Shaping a nanobody to fit a bacterial glutaredoxin

The site on this glutaredoxin, from Thermodesulfobacteriota, poses a problem of mixed chemistry. Leucine, valine and isoleucine side chains lie among charged and polar groups, across helices and loops. A binder must cover the nonpolar surface without stranding polar atoms away from water.

The target sequence is: MALEIRIYTLSTCSHCKAAKEFLNECGASYDCIELDLLAGEERVDRLNEVIRYNPSISFPTILVGDEVIVGFQEQRLREVLEL

The starting nanobody (VHH) is: DVQLVESGGGLVQAGGSLRVSCAASGRTSSLYGVGWFRQAPGKEREFVAAIYWSTGNTYYADSVKGRFTISRDSAKNTVYLQMNSLKPEDTAVYYCAAVAYDDDDDNSVPVEFKYWGQGTQVTVSS

Folding the sequences together gives this model.
């Protein structure tokens, strides 16, 4: 079991798609929360999670353990994942 | 729809202070939060500060913490950014932006800064 990975995305976001593709190619296991596909209280709750870590509300927002990575930063992600 | 108009920009010497304002109109009861972003020529727009209605929490970029203060006057639907100890690198067009619910869909919830003002120029001379 690798580090816990959570990625917050929008369905129309190309950088989000690139980040997921990168994680898939690495064989990583991750939890994807696609905000614009959620509704009601769940969307609000998840948005408040994003705001806590990334108040600019930009996507993707990627959590790796305790680390927050804003945007698809491939080199940073490789470092945190020890790839 | 929400309309945002910035004002209060201008020229100020380094070390000085300036307050910019963001006046919201239209569907203001749907506002979830307001933020300030800035863009210098040839650079990407960057986050400066935000205030969110639901929590009352304020957030700041590291580069402005301790120098800038975001606040709101709900009676006037206006958000302020007080900028103290200004530096030449603070020179930029300052944009306000809003996160708000859409007014025509029961399932509408905010997910991003959707509404943007036209910007106000802040220039800090040394």
């Amino acid at each position: 079991m690798a580090l816990e990975i959570r990625i917050y995305t929008l369905s129309t976001c190309s950088h989000c798609k690139a980040a997921k593709e990168f994680l898939n190619e690495c064989g990583a296991s991750y939890d994807c929360i696609e905000l614009d596909l959620l509704a009601g209280e769940e969307r609000v709750d998840r948005l408040n999670e994003v705001i806590r870590y990334n108040p600019s509300i930009s996507f993707p927002t990627i959590l790796v353990g305790d680390e927050v990575i804003v945007g698809f930063q491939e080199q940073r992600l490789r470092e945190v994942l020890e790839l | 729809d929400v309309q945002l108009v910035e004002s209060g920009g201008g020229l100020v010497q380094a070390g000085g202070s300036l307050r910019v304002s963001c006046a919201a109109s239209g569907r203001t009861s749907s506002l979830y939060g307001v933020g300030w972003f800035r863009q210098a020529p040839g650079k990407e727009r960057e986050f400066v500060a935000a205030i969110y209605w639901s929590t009352g929490n304020t957030y700041y970029a590291d580069s402005v913490k301790g120098r800038f203060t975001i606040s709101r006057d709900s009676a006037k639907n206006t958000v302020y950014l007080q900028m103290n100890s200004l530096k030449p690198e603070d020179t930029a067009v300052y944009y306000c932006a809003a996160v708000a619910y859409d007014d025509d869909d029961d399932n509408s919830v905010p997910v991003e800064f959707k509404y943007w003002g036209q910007g106000t120029q802040v220039t800090v001379s040394s």

All structures and binding outcomes here come from computer prediction, not from measurement. Residues are numbered sequentially along each chain, with no antibody numbering scheme.

The binder initially meets the target through its three variable loops, CDR1 to CDR3, and framework residues Phe37 and Phe47. Each mutant is built on and compared with the template, the best design so far. All mutations are in the binder.

1. Binding with p.Gly33Phe is predicted to worsen greatly. Gly33, in CDR1, has no persistent target contact, and the mutant yields no reliable bound structure. The added ring may not fit this arrangement of loops. The template stays.

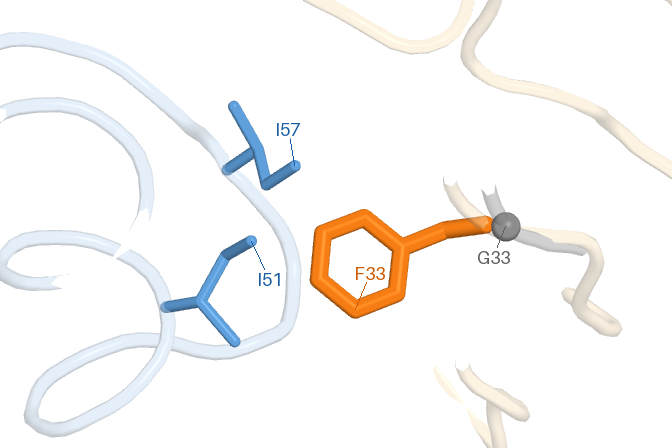
The p.Gly33Phe mutant is overlaid on the template's pose near target Ile51 and Ile57, with the old residue gray, the new orange and the target blue. Dashes in these pictures mark polar contacts in a single prediction; the discussion ignores those that don't recur across predictions.

2. If p.Tyr32His, p.Tyr52Trp and p.Tyr101Phe are applied, predicted binding falls sharply. In the template, CDR1 Tyr32 lies against target Val44 and Leu47 and hydrogen-bonds to Asn48. CDR2 Tyr52 covers target Ile51 and Ile57 and bonds to the Pro55 backbone, while CDR3 Tyr101 grazes target Val44. No dependable complex emerges. Disturbing two hydrogen-bonding tyrosines is a plausible cause, but no mutation is tested alone.

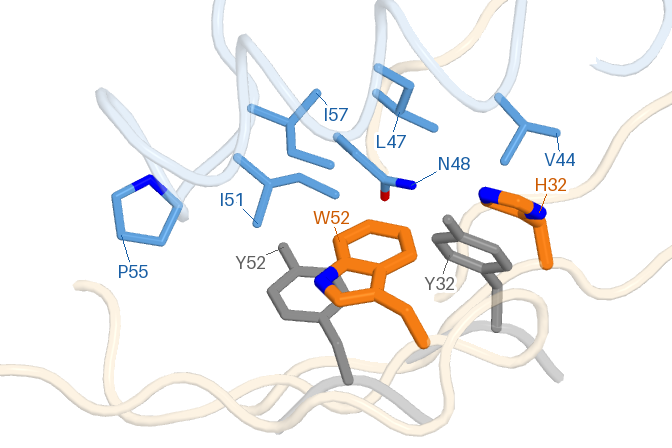
Mutations p.Tyr52Trp and p.Tyr32His appear with target Val44, Leu47, Asn48, Ile51, Pro55 and Ile57.

3. For p.Ser108Asp, p.Val111Ile and p.Phe113Tyr, all in CDR3, predicted affinity is improved. Where serine had no lasting contact, Asp108 meets target Ala39 and Arg43 and hydrogen-bonds to the Gly40 backbone. Ile111 keeps valine's contacts with target Leu10, Leu35 and Arg43, adding Asp36 and Leu47. Tyr113, like phenylalanine, rests on target Ser56 and Ile57, and binder Val109 now reaches target Leu47. Fuller packing and an acid near arginine may both help. This mutant becomes the template.

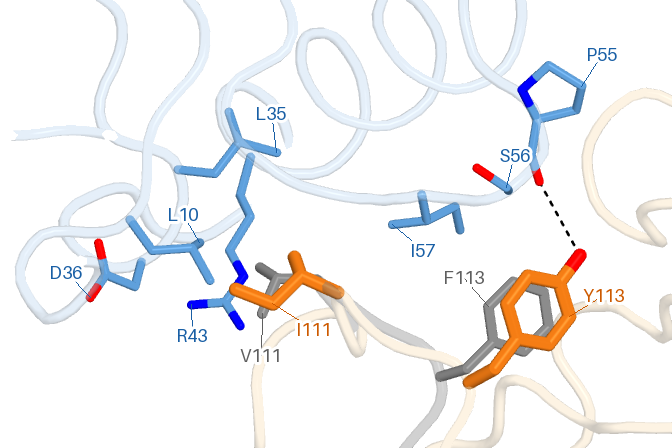
Mutations p.Val111Ile and p.Phe113Tyr appear with target Leu10, Leu35, Arg43, Ser56 and Ile57.

4. Binding with p.Gly33Phe, now on the new template, is predicted to improve greatly. Where glycine offered no contact, the ring covers nonpolar target Ile51, Pro55 and Ile57. Binder Tyr52 gives up target Ile57 and its Pro55 bond, instead touching and hydrogen-bonding to Asn48. The contrast with mutant 1 suggests that the altered CDR3 lets the interface accommodate the ring. Phe33 is carried forward.

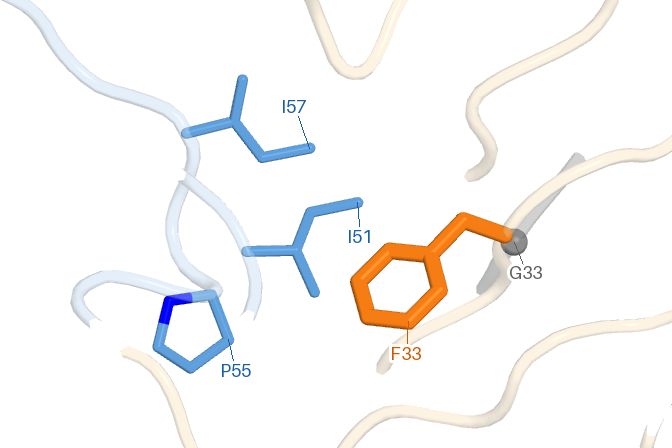
Mutation p.Gly33Phe appears with target Ile51, Pro55 and Ile57.

5. If p.Phe33Tyr, p.Asp108Pro and p.Ile111Val are applied, expected binding drops steeply. The bound arrangement is now uncertain. Tyrosine may push a hydroxyl into the nonpolar patch that Phe33 covered, proline removes the acid beside target Arg43, and valine has less reach than Ile111. These effects cannot be separated, and the template stands.

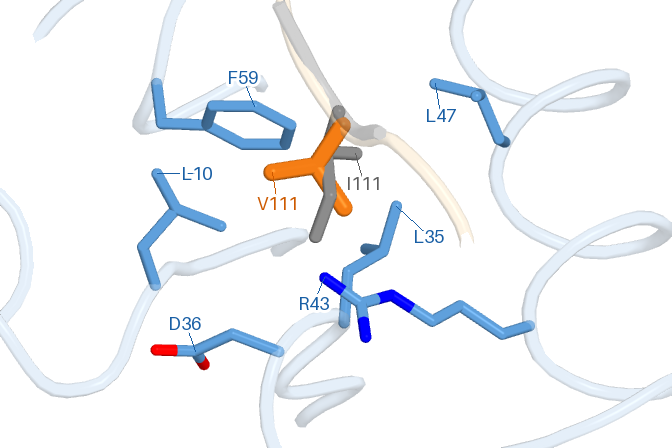
Mutation p.Ile111Val appears with target Leu10, Leu35, Asp36, Arg43, Leu47 and Phe59.

6. For p.Pro110Gly in CDR3, computed affinity is improved. Proline by now only brushes target Arg43 and Leu47, glycine brushes just Leu47, and binder Ile111 loses its hold on target Leu47. The contacts do not explain the gain, though a freer backbone may relieve loop strain. Gly110 joins the template.

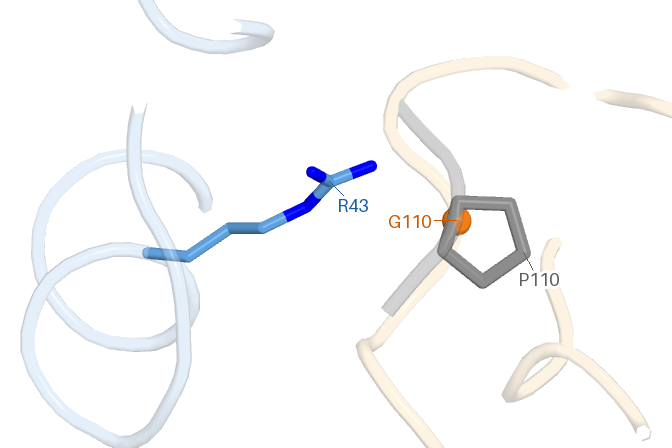
Mutation p.Pro110Gly appears beside target Arg43.

7. Binding with p.Asp108Tyr, p.Val109Trp and p.Glu112Leu is predicted to worsen markedly. The template's Val109 nestles against target Arg43, Val44 and Leu47, its backbone hydrogen-bonded to Arg43. Binder Asp108 also meets that arginine, while Glu112 skims target Ile57. No credible complex results, perhaps because two large rings crowd the helix. None of the three is kept.

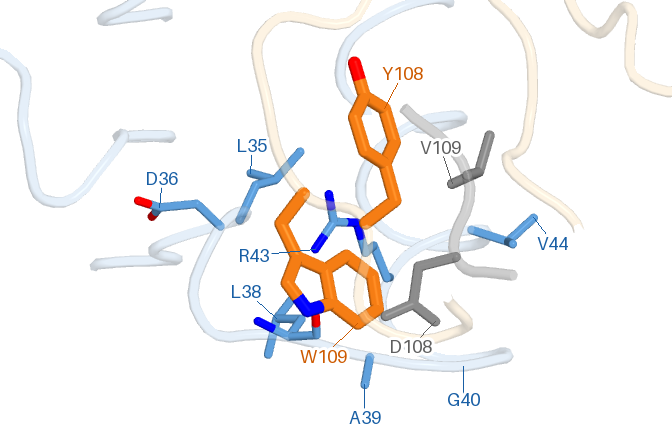
Mutations p.Val109Trp and p.Asp108Tyr are overlaid on the template's pose near target Ala39, Gly40, Arg43 and Val44.

8. If p.Phe33Leu, p.Tyr59Gln and p.Ile111Leu are applied, predicted binding goes up. Of the ring's former partners, Leu33 retains only target Ile51. In CDR2, tyrosine lay on target Ile51, Arg52 and Pro55, whereas Gln59 touches Ile51 and hydrogen-bonds to its backbone. Leu111 keeps isoleucine's contacts and recovers target Leu47. Binder Tyr32 regains target Val44, and binder Phe47 leaves target Ser56. Fit may matter more than bulk here, although no single mutation can be credited. All three enter the template.

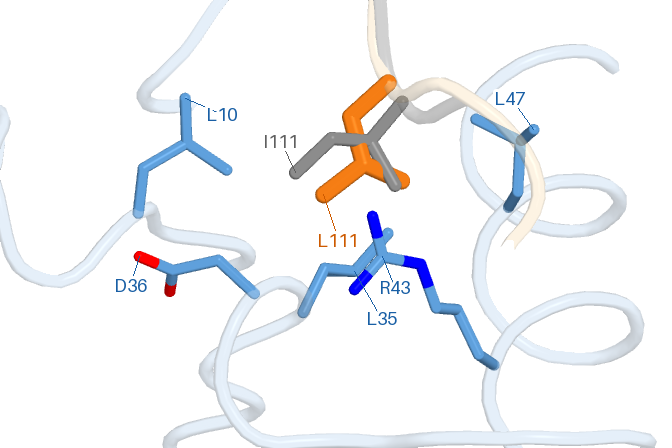
Mutation p.Ile111Leu appears with target Leu10, Leu35, Asp36, Arg43 and Leu47.

9. For p.Leu33Lys, p.Val109Trp and p.Glu112Phe, predicted affinity is severely compromised. The mutant has no trustworthy placement on the target. Lysine brings charge to where leucine met target Ile51, tryptophan again replaces the compact Val109, and phenylalanine adds bulk near target Ile57. Any of these could be responsible, and the template is unchanged.

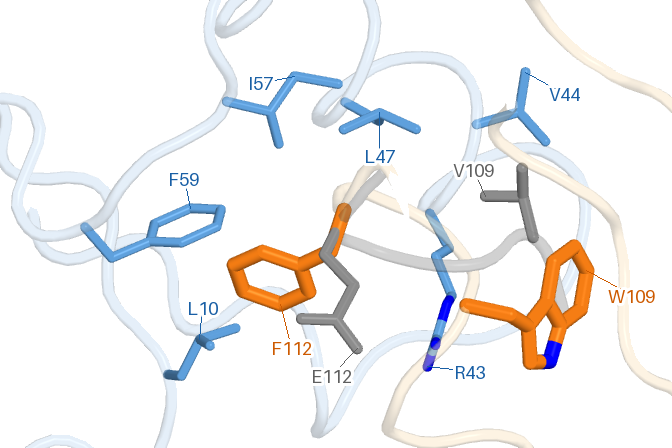
Mutations p.Val109Trp and p.Glu112Phe are overlaid on the template's pose near target Arg43, Val44, Leu47 and Ile57.

10. Binding with p.Val109Glu is predicted to worsen greatly. Glutamate only grazes target Arg43, losing valine's backbone hydrogen bond and its packing on target Val44 and Leu47. Binder Asp108 also leaves the arginine, and a new backbone bond to it from binder Asn107 does not compensate. Despite the nearby positive charge, this spot seems to need a nonpolar group. Valine stays.

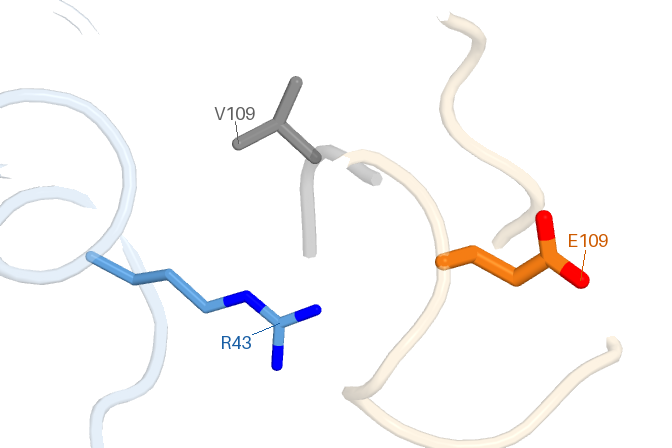
Mutation p.Val109Glu appears beside target Arg43, with the template overlaid on the mutant's pose.

11. If p.Val109Asp is applied, computed binding goes far down. The shorter acid keeps none of valine's contacts. Binder Tyr32 also parts from target Val44, and binder Asp108 from target Arg43. Since both acids do poorly, the likely problem is charge in place of hydrophobic packing, whatever the side chain's length. The template is retained.

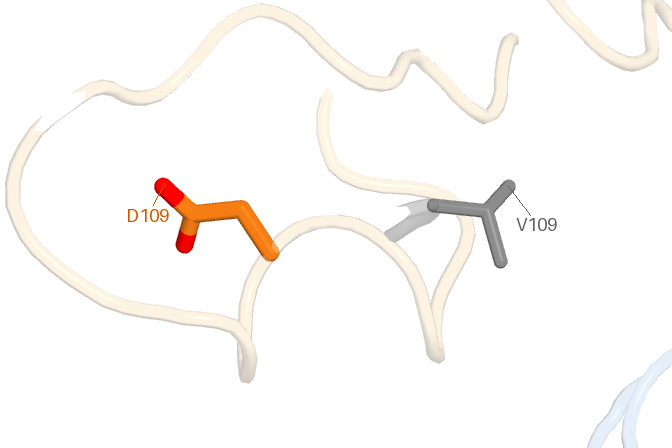
Mutation p.Val109Asp is shown with the template overlaid on the mutant's pose, and no target residue near enough to draw.

12. For p.Asn107Leu, p.Val109Asp and p.Leu111Phe, expected affinity is heavily compromised. Leu107 brushes target Arg43 where asparagine had no stable contact, and Phe111 preserves all of leucine's partners. Asp109 again disengages, and binder Asp108 loses the arginine. Because p.Val109Asp alone causes a large drop, this rejected mutant says little about the other two mutations.

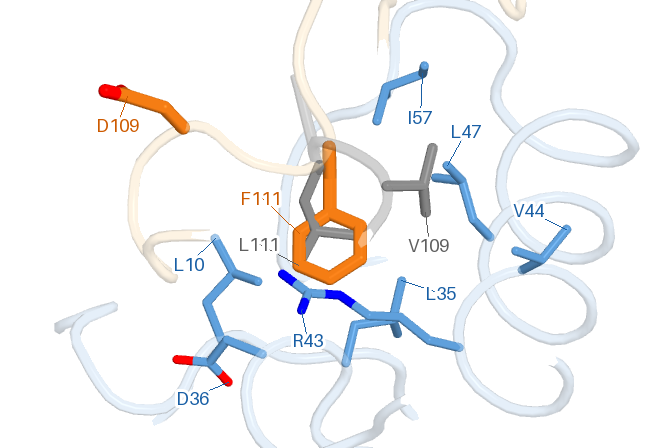
Mutations p.Leu111Phe and p.Val109Asp appear with target Leu10, Leu35, Arg43, Val44 and Leu47.

13. Binding with p.Gln59Glu is predicted to hold about level. Glutamate cannot donate glutamine's hydrogen bond to the target Ile51 backbone, and only skims Ile51, Arg52 and Pro55. Either that bond contributes little or attraction to target Arg52 offsets its loss. The template keeps Gln59.

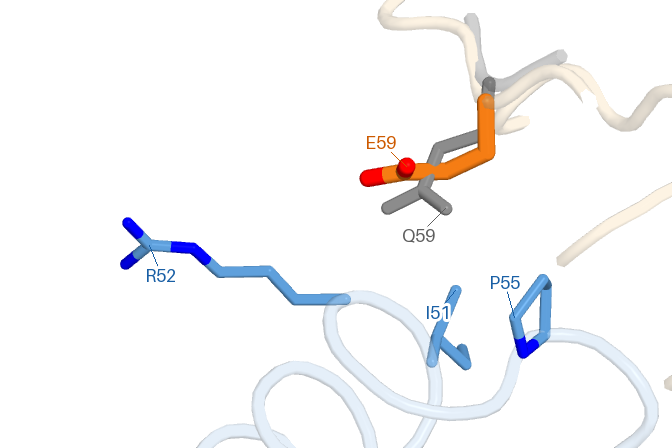
Mutation p.Gln59Glu appears with target Ile51, Arg52 and Pro55.

14. If p.Tyr52Glu is applied, predicted binding falls a long way. Tyrosine hydrogen-bonds to target Asn48 while lying against it and Ile51, and with glutamate no convincing complex forms. A carboxylate can accept hydrogen bonds, but is probably a poor substitute for a ring against isoleucine. Tyr52 remains.

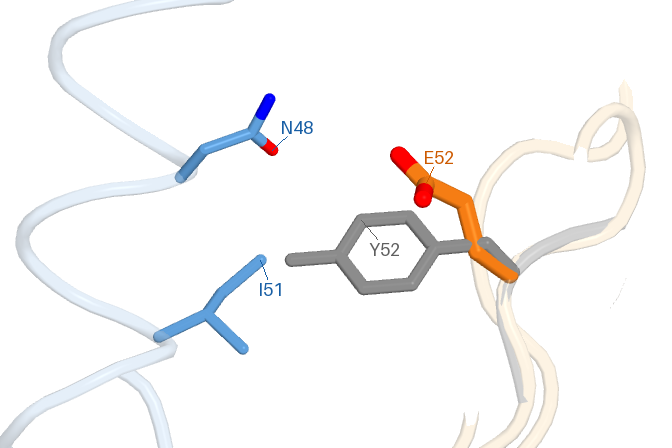
Mutation p.Tyr52Glu is overlaid on the template's pose near target Asn48 and Ile51.

15. For p.Asn107Thr, modelled affinity is essentially unaltered. Asparagine has no regular partner, and threonine just reaches target Gly40. This CDR3 position appears to lie at the rim, where either small polar residue serves. The mutation is not adopted.

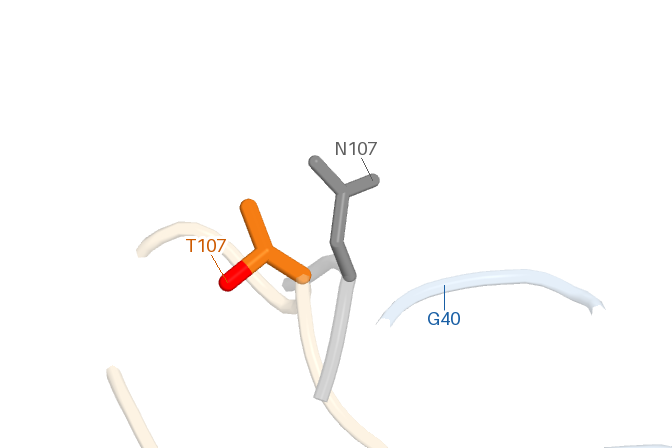
Mutation p.Asn107Thr appears beside target Gly40.

16. Binding with p.Leu33Phe, p.Leu111Trp and p.Tyr113His is predicted to worsen greatly, and no bound structure can be assigned with confidence. Tryptophan may overfill Leu111's place by target Leu10 and Leu35. Histidine may miss the hydrogen bond that Tyr113 now makes to the target Pro55 backbone. Phe33 served an earlier template, but its effect here is not isolated. The template stands.

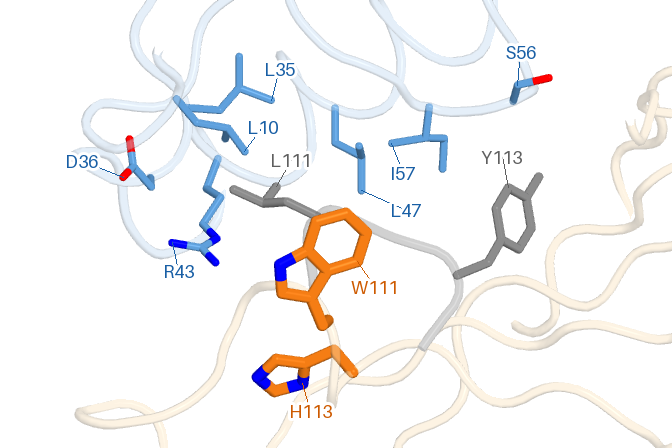
Mutations p.Leu111Trp and p.Tyr113His are overlaid on the template's pose near target Leu10, Leu35, Leu47, Ser56 and Ile57.

The best design is mutant 8, which carries p.Gly33Leu, p.Tyr59Gln, p.Ser108Asp, p.Pro110Gly, p.Val111Leu and p.Phe113Tyr. Its interface is modelled with confidence, and its predicted binding is far better than at the start.

Its sequence is: DVQLVESGGGLVQAGGSLRVSCAASGRTSSLYLVGWFRQAPGKEREFVAAIYWSTGNTQYADSVKGRFTISRDSAKNTVYLQMNSLKPEDTAVYYCAAVAYDDDDDNDVGLEYKYWGQGTQVTVSS

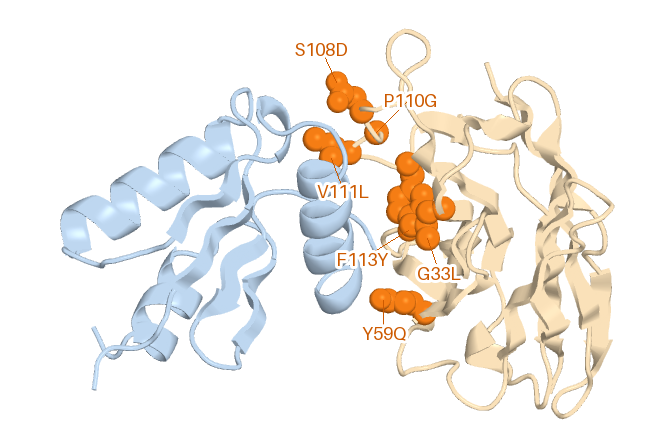
The final complex shows the target in pale blue, the binder in pale orange and the changed side chains as orange spheres.

The predictions favor a hydrophobic center with polar links around it. In CDR3, they favor Val109 against target Arg43, Val44 and Leu47, and Leu111 reaching target Leu10 and Leu35. Flexible Gly110 lies between them, with Asp108 beside target Arg43 and Tyr113 over target Ser56 and Ile57. Binder Tyr32 and Tyr52 combine packing with hydrogen bonds to target Asn48. Target Ile51 suits a nonpolar residue at binder position 33, provided the other loops accommodate it, while binder positions 59 and 107 tolerate the polar exchanges tried. The predictions most clearly disfavor acids at binder positions 109 and 52. Tryptophan at 52, 109 or 111 and lysine at 33 also look risky, though they are tested only alongside other mutations.